A minibinder against a Geobacteraceae THUMP domain-containing protein

The target is a THUMP domain-containing protein from Geobacteraceae, and the sequence used here may represent just one of its domains.

Target sequence: MRDWNAVITVREGGFVPACRLLEPFGQVVRTEFFNTLAMRAPDPFRLLADLQGQLAGNPDIAAWISRFMPVQHLFSFRSAAEFELRSRETVLEWLPRLAGTSFHVRMHRRGFKGRLSSAEEERFLDGFLLNRLSEAGTPATIAFDDPDTIIAVETIGPRAGLTLLDREHLRRFSLLHLD

The binder is a helical miniprotein of 65 residues.

Starting binder sequence: MSSAREMVRRALEYLRGLSGEEARRRMLELAAQFTAEQLAAFLDTMSDDDQREFRREVREEQRRR

Structure prediction before any mutation:
Amino acid sequence: MRDWNAVITVREGGFVPACRLLEPFGQVVRTEFFNTLAMRAPDPFRLLADLQGQLAGNPDIAAWISRFMPVQHLFSFRSAAEFELRSRETVLEWLPRLAGTSFHVRMHRRGFKGRLSSAEEERFLDGFLLNRLSEAGTPATIAFDDPDTIIAVETIGPRAGLTLLDREHLRRFSLLHLD
Amino acid sequence: MSSAREMVRRALEYLRGLSGEEARRRMLELAAQFTAEQLAAFLDTMSDDDQREFRREVREEQRRR
Repeated sequence: MRDWNAVITVREGGFVPACRLLEPFGQVVRTEFFNTLAMRAPDPFRLLADLQGQLAGNPDIAAWISRFMPVQHLFSFRSAAEFELRSRETVLEWLPRLAGTSFHVRMHRRGFKGRLSSAEEERFLDGFLLNRLSEAGTPATIAFDDPDTIIAVETIGPRAGLTLLDREHLRRFSLLHLD
Repeated sequence: MSSAREMVRRALEYLRGLSGEEARRRMLELAAQFTAEQLAAFLDTMSDDDQREFRREVREEQRRR
């Protein structure tokens, strides 16, 4: 599956029940990565909200799923340089939403060991956005603790999914599992 | 595809069929038996954060013996 729009991290022993839980709502595929499912759903943010609303009545969901990350933008890359080029293009649309806020890029990298570093790419995108916001006269700040916004980056091999998550998302959805 | 990657793929399929507590216990047992090449291939199936956590768990398990 190349056109996924959700990335799911499962807990140990949760793989089969997570697949069964999610399959009614879209195409779910196993990846080559240990605890990672890829999914194509009609509305992954709506599904996130539905799963979150079920947690109180079905705590087993949290025993099966560690993270459900919806994806807004998807692209391929073959190198760190290509990742950086395409991720810059992608995040530019979010500048108005970051203006005057605190934010941080949070990346979960799968594959490209020794060729792509999550810490390096987080710093790259944070720095790029800070510079562009300063140039626009709407400076922002980086906050690792309690930011207004997180830009989530999920990679599965040579594909990257990016999502902007605001305070509403971060407060409402423990299934994002960003802390 | 190396034989280490194929062994890791087979191990992942096996682990995916296990229950929560058994899956974790068996994972640590298999990891202790991996060659260095197999362990590196296994870690490459995890995110950076998951690799750090897994390495910490393996070190803790080794200390209890």

The site on the target spans helices, strands and loops. It includes a loop running from Glu32 to Asn35, the strand residues Arg30 and Arg67, a stretch from Arg106 to Lys113, and, toward the N-terminus, Glu12 and Phe15.

All structures and binding effects described here are model predictions, and experiments might show something different. Each trial edits the current lead, the best design so far, and is compared with it. The first lead is the starting binder, which has no reliably predicted position on the target.

Trial 1. Thr45Trp, in the binder's third helix, has a negative predicted effect. The edit replaces a small polar side chain with a bulky aromatic one. Neither version docks convincingly, so there are no dependable contacts to explain the difference, and Thr45 stays.

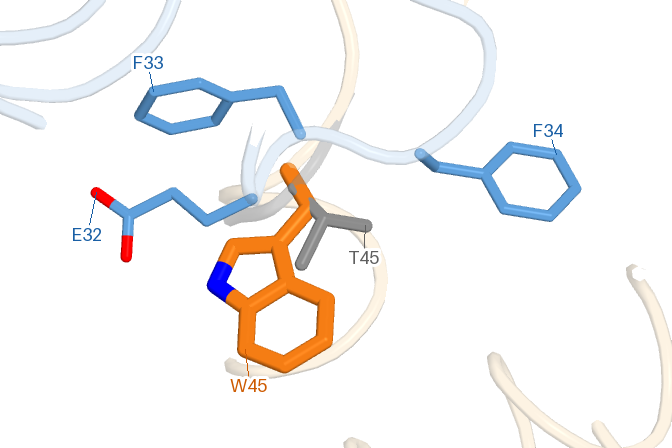
Thr45Trp near target Glu32, Phe33 and Phe34, with the old side chain gray, the new one orange and target residues blue, as in all the close-ups. The close-ups each come from a single predicted structure, whose polar contacts are dashed; the discussion ignores those that don't recur across predictions.

Trial 2. Phe42Tyr in the third helix and Asp48Glu in the fourth together decrease predicted affinity. Both are conservative, one adding a hydroxyl and the other lengthening an acidic side chain. The binding mode remains uncertain, leaving the cause unclear, and neither edit is kept.

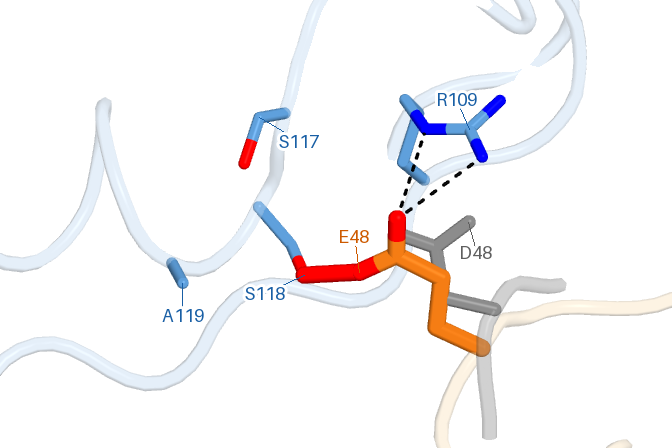
Asp48Glu with target Arg109, Ser117, Ser118 and Ala119.

Trial 3. With Met27Lys in the second helix and Asp50Gln in the fourth, the modelled interface improves greatly. A well-defined binding mode now appears. Binder Lys27 forms a salt bridge with target Glu12 and lies against target Phe34, a pairing that suits lysine's charged tip and hydrocarbon stem. Binder Gln50 also rests on Phe34 and hydrogen-bonds to its backbone. The two contributions cannot be separated, and both edits enter the current lead.

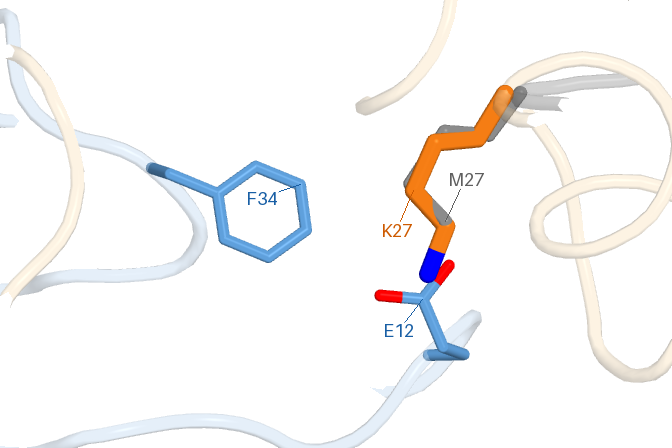
Met27Lys beside target Glu12 and Phe34.

Trial 4. Asp48Ser and Gln50Glu, both in the fourth helix, are expected to reduce affinity sharply. In the lead, binder Asp48 hydrogen-bonds to target Ser118, and binder Gln50 to the backbone of target Phe34. Serine is shorter and uncharged, while glutamate lacks the amide that lets glutamine donate a hydrogen bond. Either change could explain why the variant no longer docks reliably, and the pair is rejected.

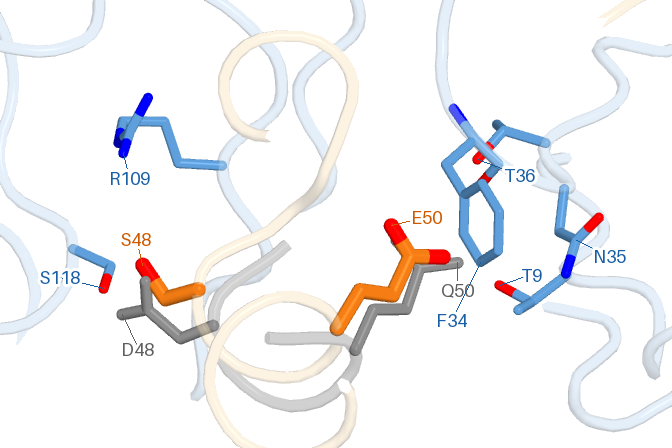
Gln50Glu and Asp48Ser with target Thr9, Phe34, Asn35, Thr36, Arg109 and Ser118.

Trial 5. Glu13Gly, in the first helix, leaves predicted affinity essentially unchanged. Binder Glu13 forms a salt bridge with target Arg30, whereas glycine makes no persistent contact. That bridge therefore seems to contribute little in this design. With nothing gained, the lead keeps Glu13.

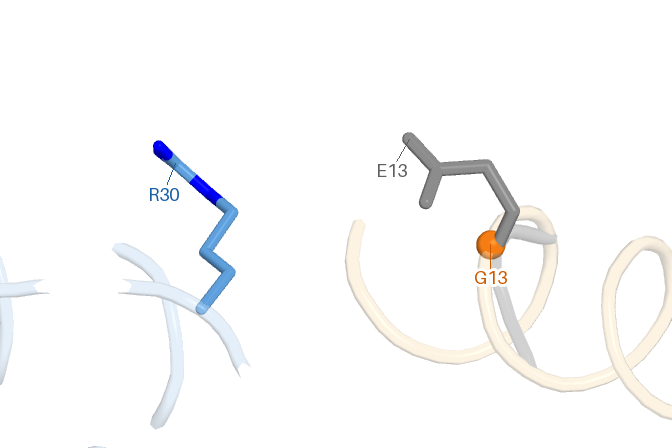
Glu13Gly next to target Arg30.

Trial 6. Asp48Gly, in the fourth helix, makes the modelled interface deteriorate severely. Glycine has no side chain to take over the hydrogen bond to target Ser118, and the binder loses its defined position. Because the edit stands alone, it shows that the prediction depends on Asp48, probably through its polar contact, although glycine may also loosen the helix. Asp48 is retained.

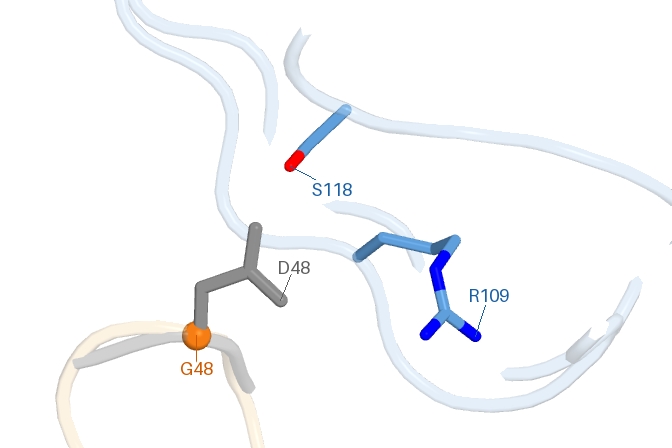
Asp48Gly, overlaid on the earlier design's pose, with target Arg109 and Ser118.

Trial 7. For Met46Trp, in the loop between the third and fourth helices, combined with Asp48Asn, the predicted effect is negative. Tryptophan touches target Phe34 as methionine does. Asparagine keeps the bond to target Ser118 and adds hydrogen bonds to the backbone of target Met107 and Arg109. Nearby contacts shift, with binder Phe42 leaving Phe34 and binder Asp44 losing a hydrogen bond to the backbone of target Lys113. The added bulk or the lost charge may outweigh the new bonds, and both edits are dropped.

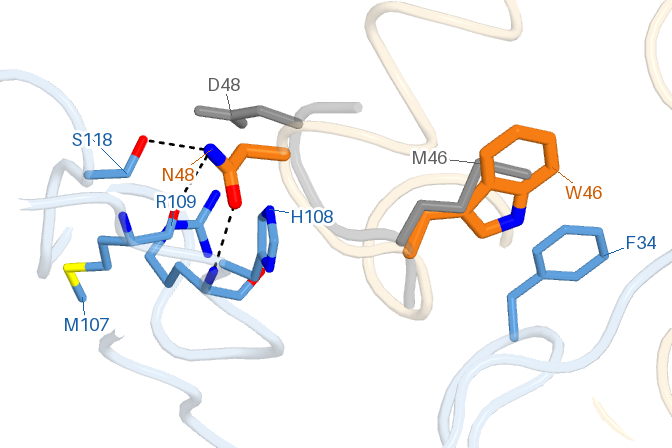
Asp48Asn and Met46Trp with target Phe34, Met107, His108, Arg109 and Ser118.

Trial 8. Arg16Glu, in the first helix, increases predicted affinity. Binder Arg16 hydrogen-bonds to the backbone of target Thr31 and Phe33, but holds its positive charge close to target Arg30. Glutamate forms a salt bridge with that arginine and preserves the packing against target Phe15. Turning repulsion into attraction appears to be worth more than those backbone bonds and the one from binder Asp44 to target Lys113, which also disappears. Glu16 joins the current lead.

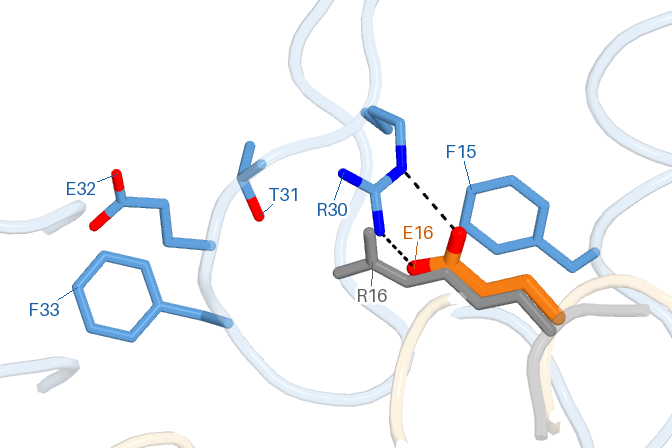
Arg16Glu among target Phe15, Arg30, Thr31, Glu32 and Phe33.

Trial 9. Asp44Glu in the third helix, paired with Asp48Arg, causes a large decrease in predicted affinity. Binder Asp44 only grazes target Phe33, Gly111 and Lys113, whereas binder Asp48 now forms a salt bridge with target Arg109 as well as its bond to Ser118. The variant finds no dependable placement. Repulsion between the new arginine and target Arg109 is a plausible cause, though Glu44 may contribute, and neither edit survives.

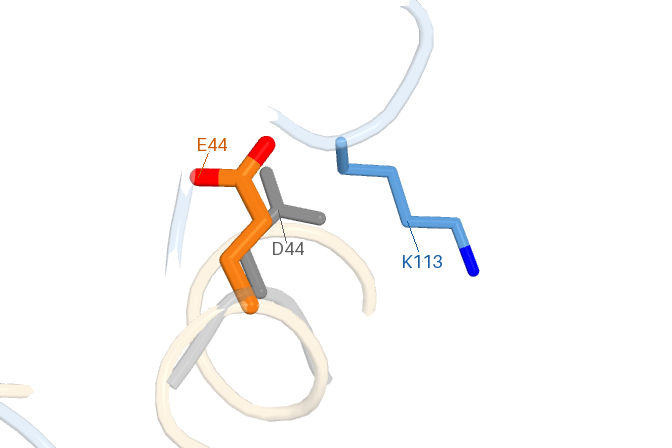
Asp44Glu, superimposed on the earlier design's pose, near target Lys113.

Trial 10. The modelled interface deteriorates markedly with Leu12Lys in the first helix and Asp49Asn in the fourth. In the lead, binder Leu12 packs against target Phe34 and binder Asp49 pairs with target Arg67. One edit puts a charge into a hydrophobic contact, and the other removes the charge from a salt bridge. Either might account for the uncertain docking that follows, and the lead stands.

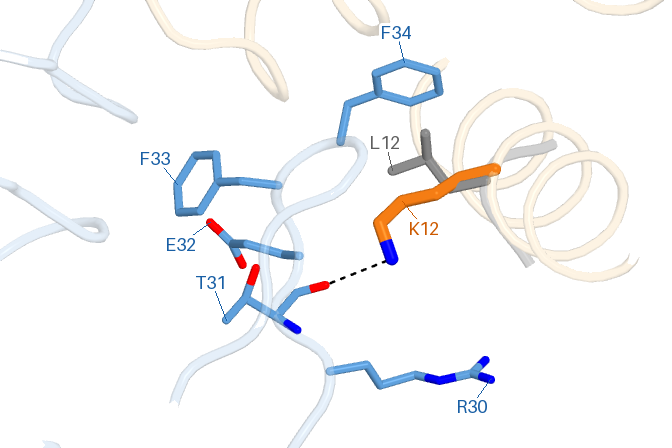
Leu12Lys with target Arg30, Thr31, Glu32, Phe33 and Phe34.

Trial 11. Ser47Gln, in the loop before the fourth helix, has a neutral predicted effect. Serine only brushes target Arg109 and Arg110, while the longer glutamine settles against target His108 and Arg110. Closer packing alone apparently brings little here, and the edit is not adopted.

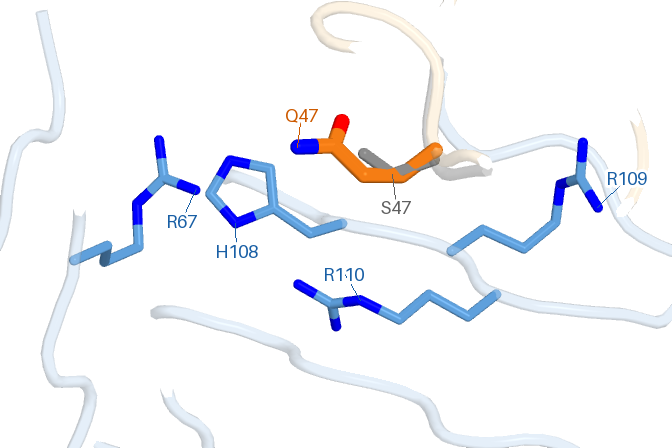
Ser47Gln facing target Arg67, His108, Arg109 and Arg110.

Trial 12. Glu16Gln in the first helix and Phe42His in the third are expected to reduce affinity substantially. Glutamine cannot reproduce the salt bridge from binder Glu16 to target Arg30, and histidine is a smaller, more polar partner for target Phe34 than binder Phe42. The variant has no settled binding mode. Both changes may play a part, and both are discarded.

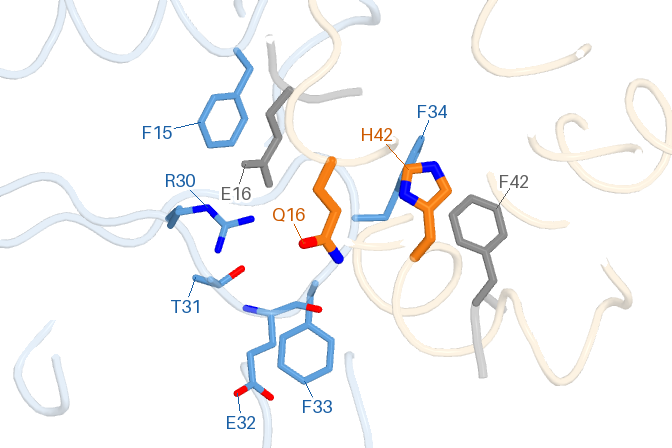
Glu16Gln and Phe42His, laid onto the earlier design's pose, with target Phe15, Arg30, Thr31, Glu32, Phe33 and Phe34.

Trial 13. Thr45Trp together with Met46Ile has a strongly negative predicted effect. At the end of the third helix, binder Thr45 lies against target Phe33 and forms a main-chain hydrogen bond with target Phe34, which binder Met46 also touches. Such a close approach may leave little room for a large ring or a branched replacement for methionine. The binder can no longer be placed with confidence, and the lead is unchanged.

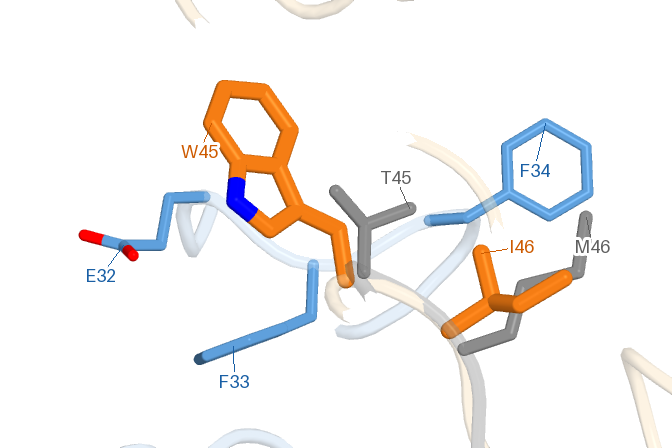
Thr45Trp and Met46Ile beside target Glu32, Phe33 and Phe34.

Trial 14. Predicted affinity decreases steeply with Asp48Trp and Gln50Val in the fourth helix. Tryptophan cannot supply aspartate's charge pairing with target Arg109, and valine's side chain cannot hydrogen-bond to the backbone of target Phe34. The defined binding mode vanishes, suggesting that hydrophobic surface is a poor substitute for at least one of these polar contacts. The pair is set aside.

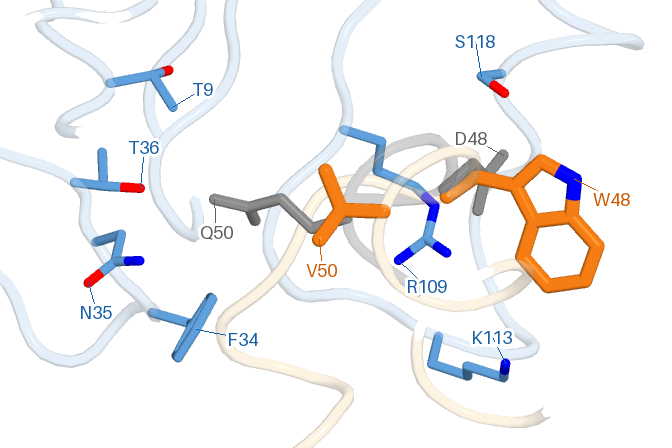
Gln50Val and Asp48Trp, overlaid on the earlier design's pose, with target Thr9, Phe34, Asn35, Thr36, Arg109, Lys113 and Ser118.

Trial 15. Ser47Asp, in the loop before the fourth helix, is expected to enhance affinity. Where serine makes only glancing contact, aspartate forms salt bridges with target Arg67 and Arg110 and packs against target His108. Binder Asp49 also gains a hydrogen bond to His108. Since glutamine reaches the same patch without benefit, negative charge is the likely advantage. Asp47 becomes part of the current lead.

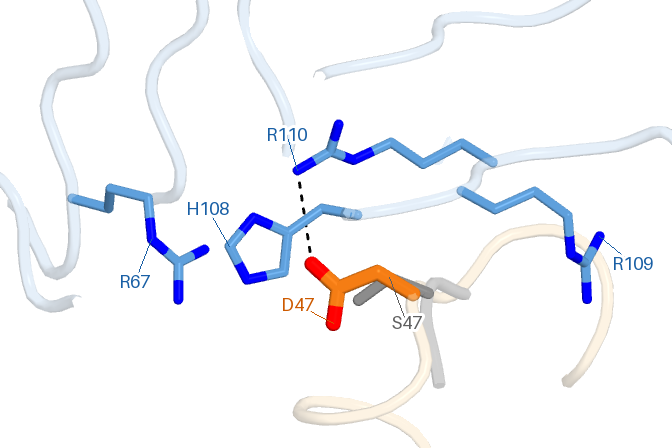
Ser47Asp facing target Arg67, His108, Arg109 and Arg110.

Trial 16. With Gln51Glu and Glu53Arg, both in the fourth helix, the modelled interface improves. Neither original residue contacts the target consistently, nor does the new Arg53, but binder Glu51 forms a salt bridge with target Lys113. Neighbouring charge pairs rearrange: binder Asp48 engages target Arg109 again, while binder Asp47 and Asp49 release target Arg67. The Lys113 bridge is the most visible explanation, though an indirect effect of Arg53 cannot be excluded. Both edits are carried forward.

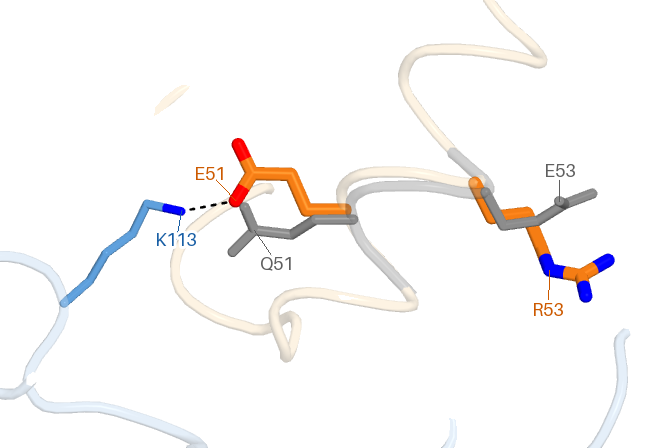
Gln51Glu and Glu53Arg, shown with target Lys113.

Trial 17. Glu16Phe, in the first helix, decreases predicted affinity. The ring packs against target Phe15, Val16 and Arg30, and binder Asp44 gains contacts with target Gly111 and Lys113, but the salt bridge to Arg30 is lost. As with the earlier comparison against arginine, this position appears to favor a negative charge, even over broader packing. Glu16 stays.

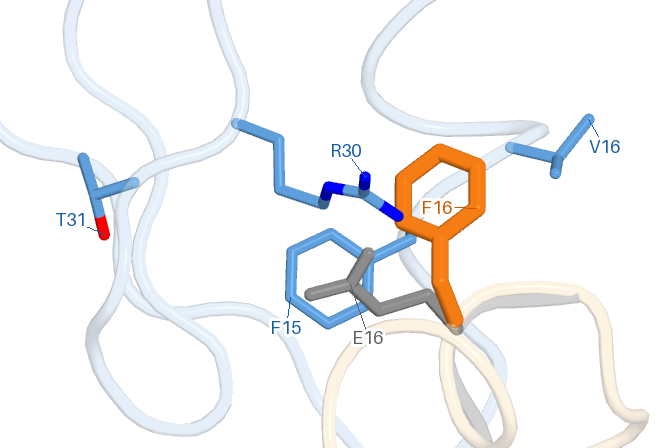
Glu16Phe among target Phe15, Val16, Arg30 and Thr31.

Trial 18. Lys27Gln in the second helix and Asp48His in the fourth make the modelled interface deteriorate sharply. Glutamine still touches target Phe34 but loses the salt bridge to target Glu12, which binder Arg24 takes up instead. Histidine hydrogen-bonds to the backbone of target Met107, giving up aspartate's links to Arg109 and Ser118. The replacement contacts apparently fail to compensate, though the loss cannot be assigned to either edit alone. Neither is kept.

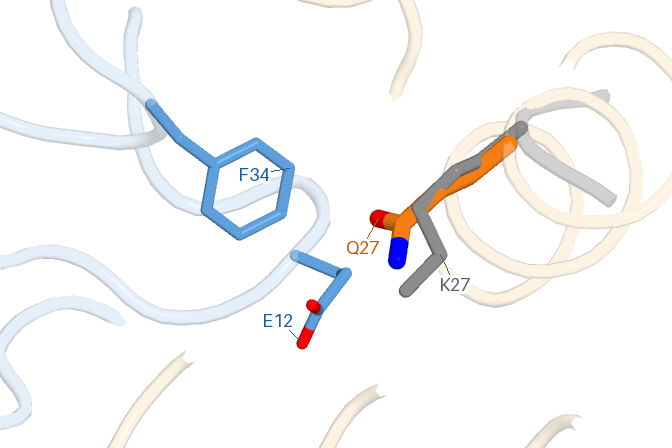
Lys27Gln beside target Glu12 and Phe34.

The best design overall is the one from trial 16, carrying Arg16Glu, Met27Lys, Ser47Asp, Asp50Gln, Gln51Glu and Glu53Arg. Its predicted binding is far better than that of the starting binder, and its interface is modelled with confidence.

Final binder sequence: MSSAREMVRRALEYLEGLSGEEARRRKLELAAQFTAEQLAAFLDTMDDDQERRFRREVREEQRRR

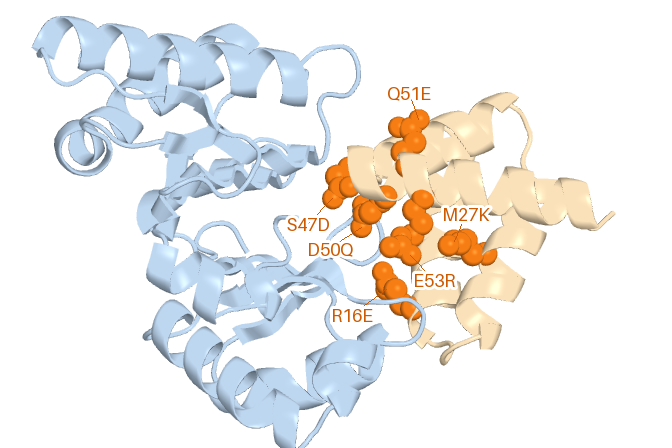
The whole final complex, with the target pale blue, the binder pale orange and the side chains that differ from the start as orange spheres.

The predictions favor a binder that surrounds target Phe34 and matches the charges on either side of it. Binder Leu12, Phe42 and Met46 provide hydrophobic packing against that residue, joined by Lys27 and Gln50. The main chain of binder Thr45 and the amide-bearing Gln50 add hydrogen bonds to its backbone. Variants that introduce charge, polarity or bulk around this cluster, beyond the Lys27 and Gln50 pair, fare worse, although most carry paired edits that leave individual roles uncertain.

Toward the target's basic stretch, the predictions favor acidic side chains: binder Asp47 for target Arg110, Asp48 for Arg109 and Ser118, Asp49 for Arg106, and Glu51 for Lys113. Every variant that replaces Asp48 does worse. On the other side, the favored choices are glutamate at binder position 16, opposite target Arg30, and lysine at position 27, opposite target Glu12, whereas the salt bridge from binder Glu13 looks dispensable. The computed results argue against placing positive charge beside the target's arginines, putting tryptophan at binder position 45, or trading the charge pairs at positions 16 and 48 for extra packing or neutral hydrogen bonds.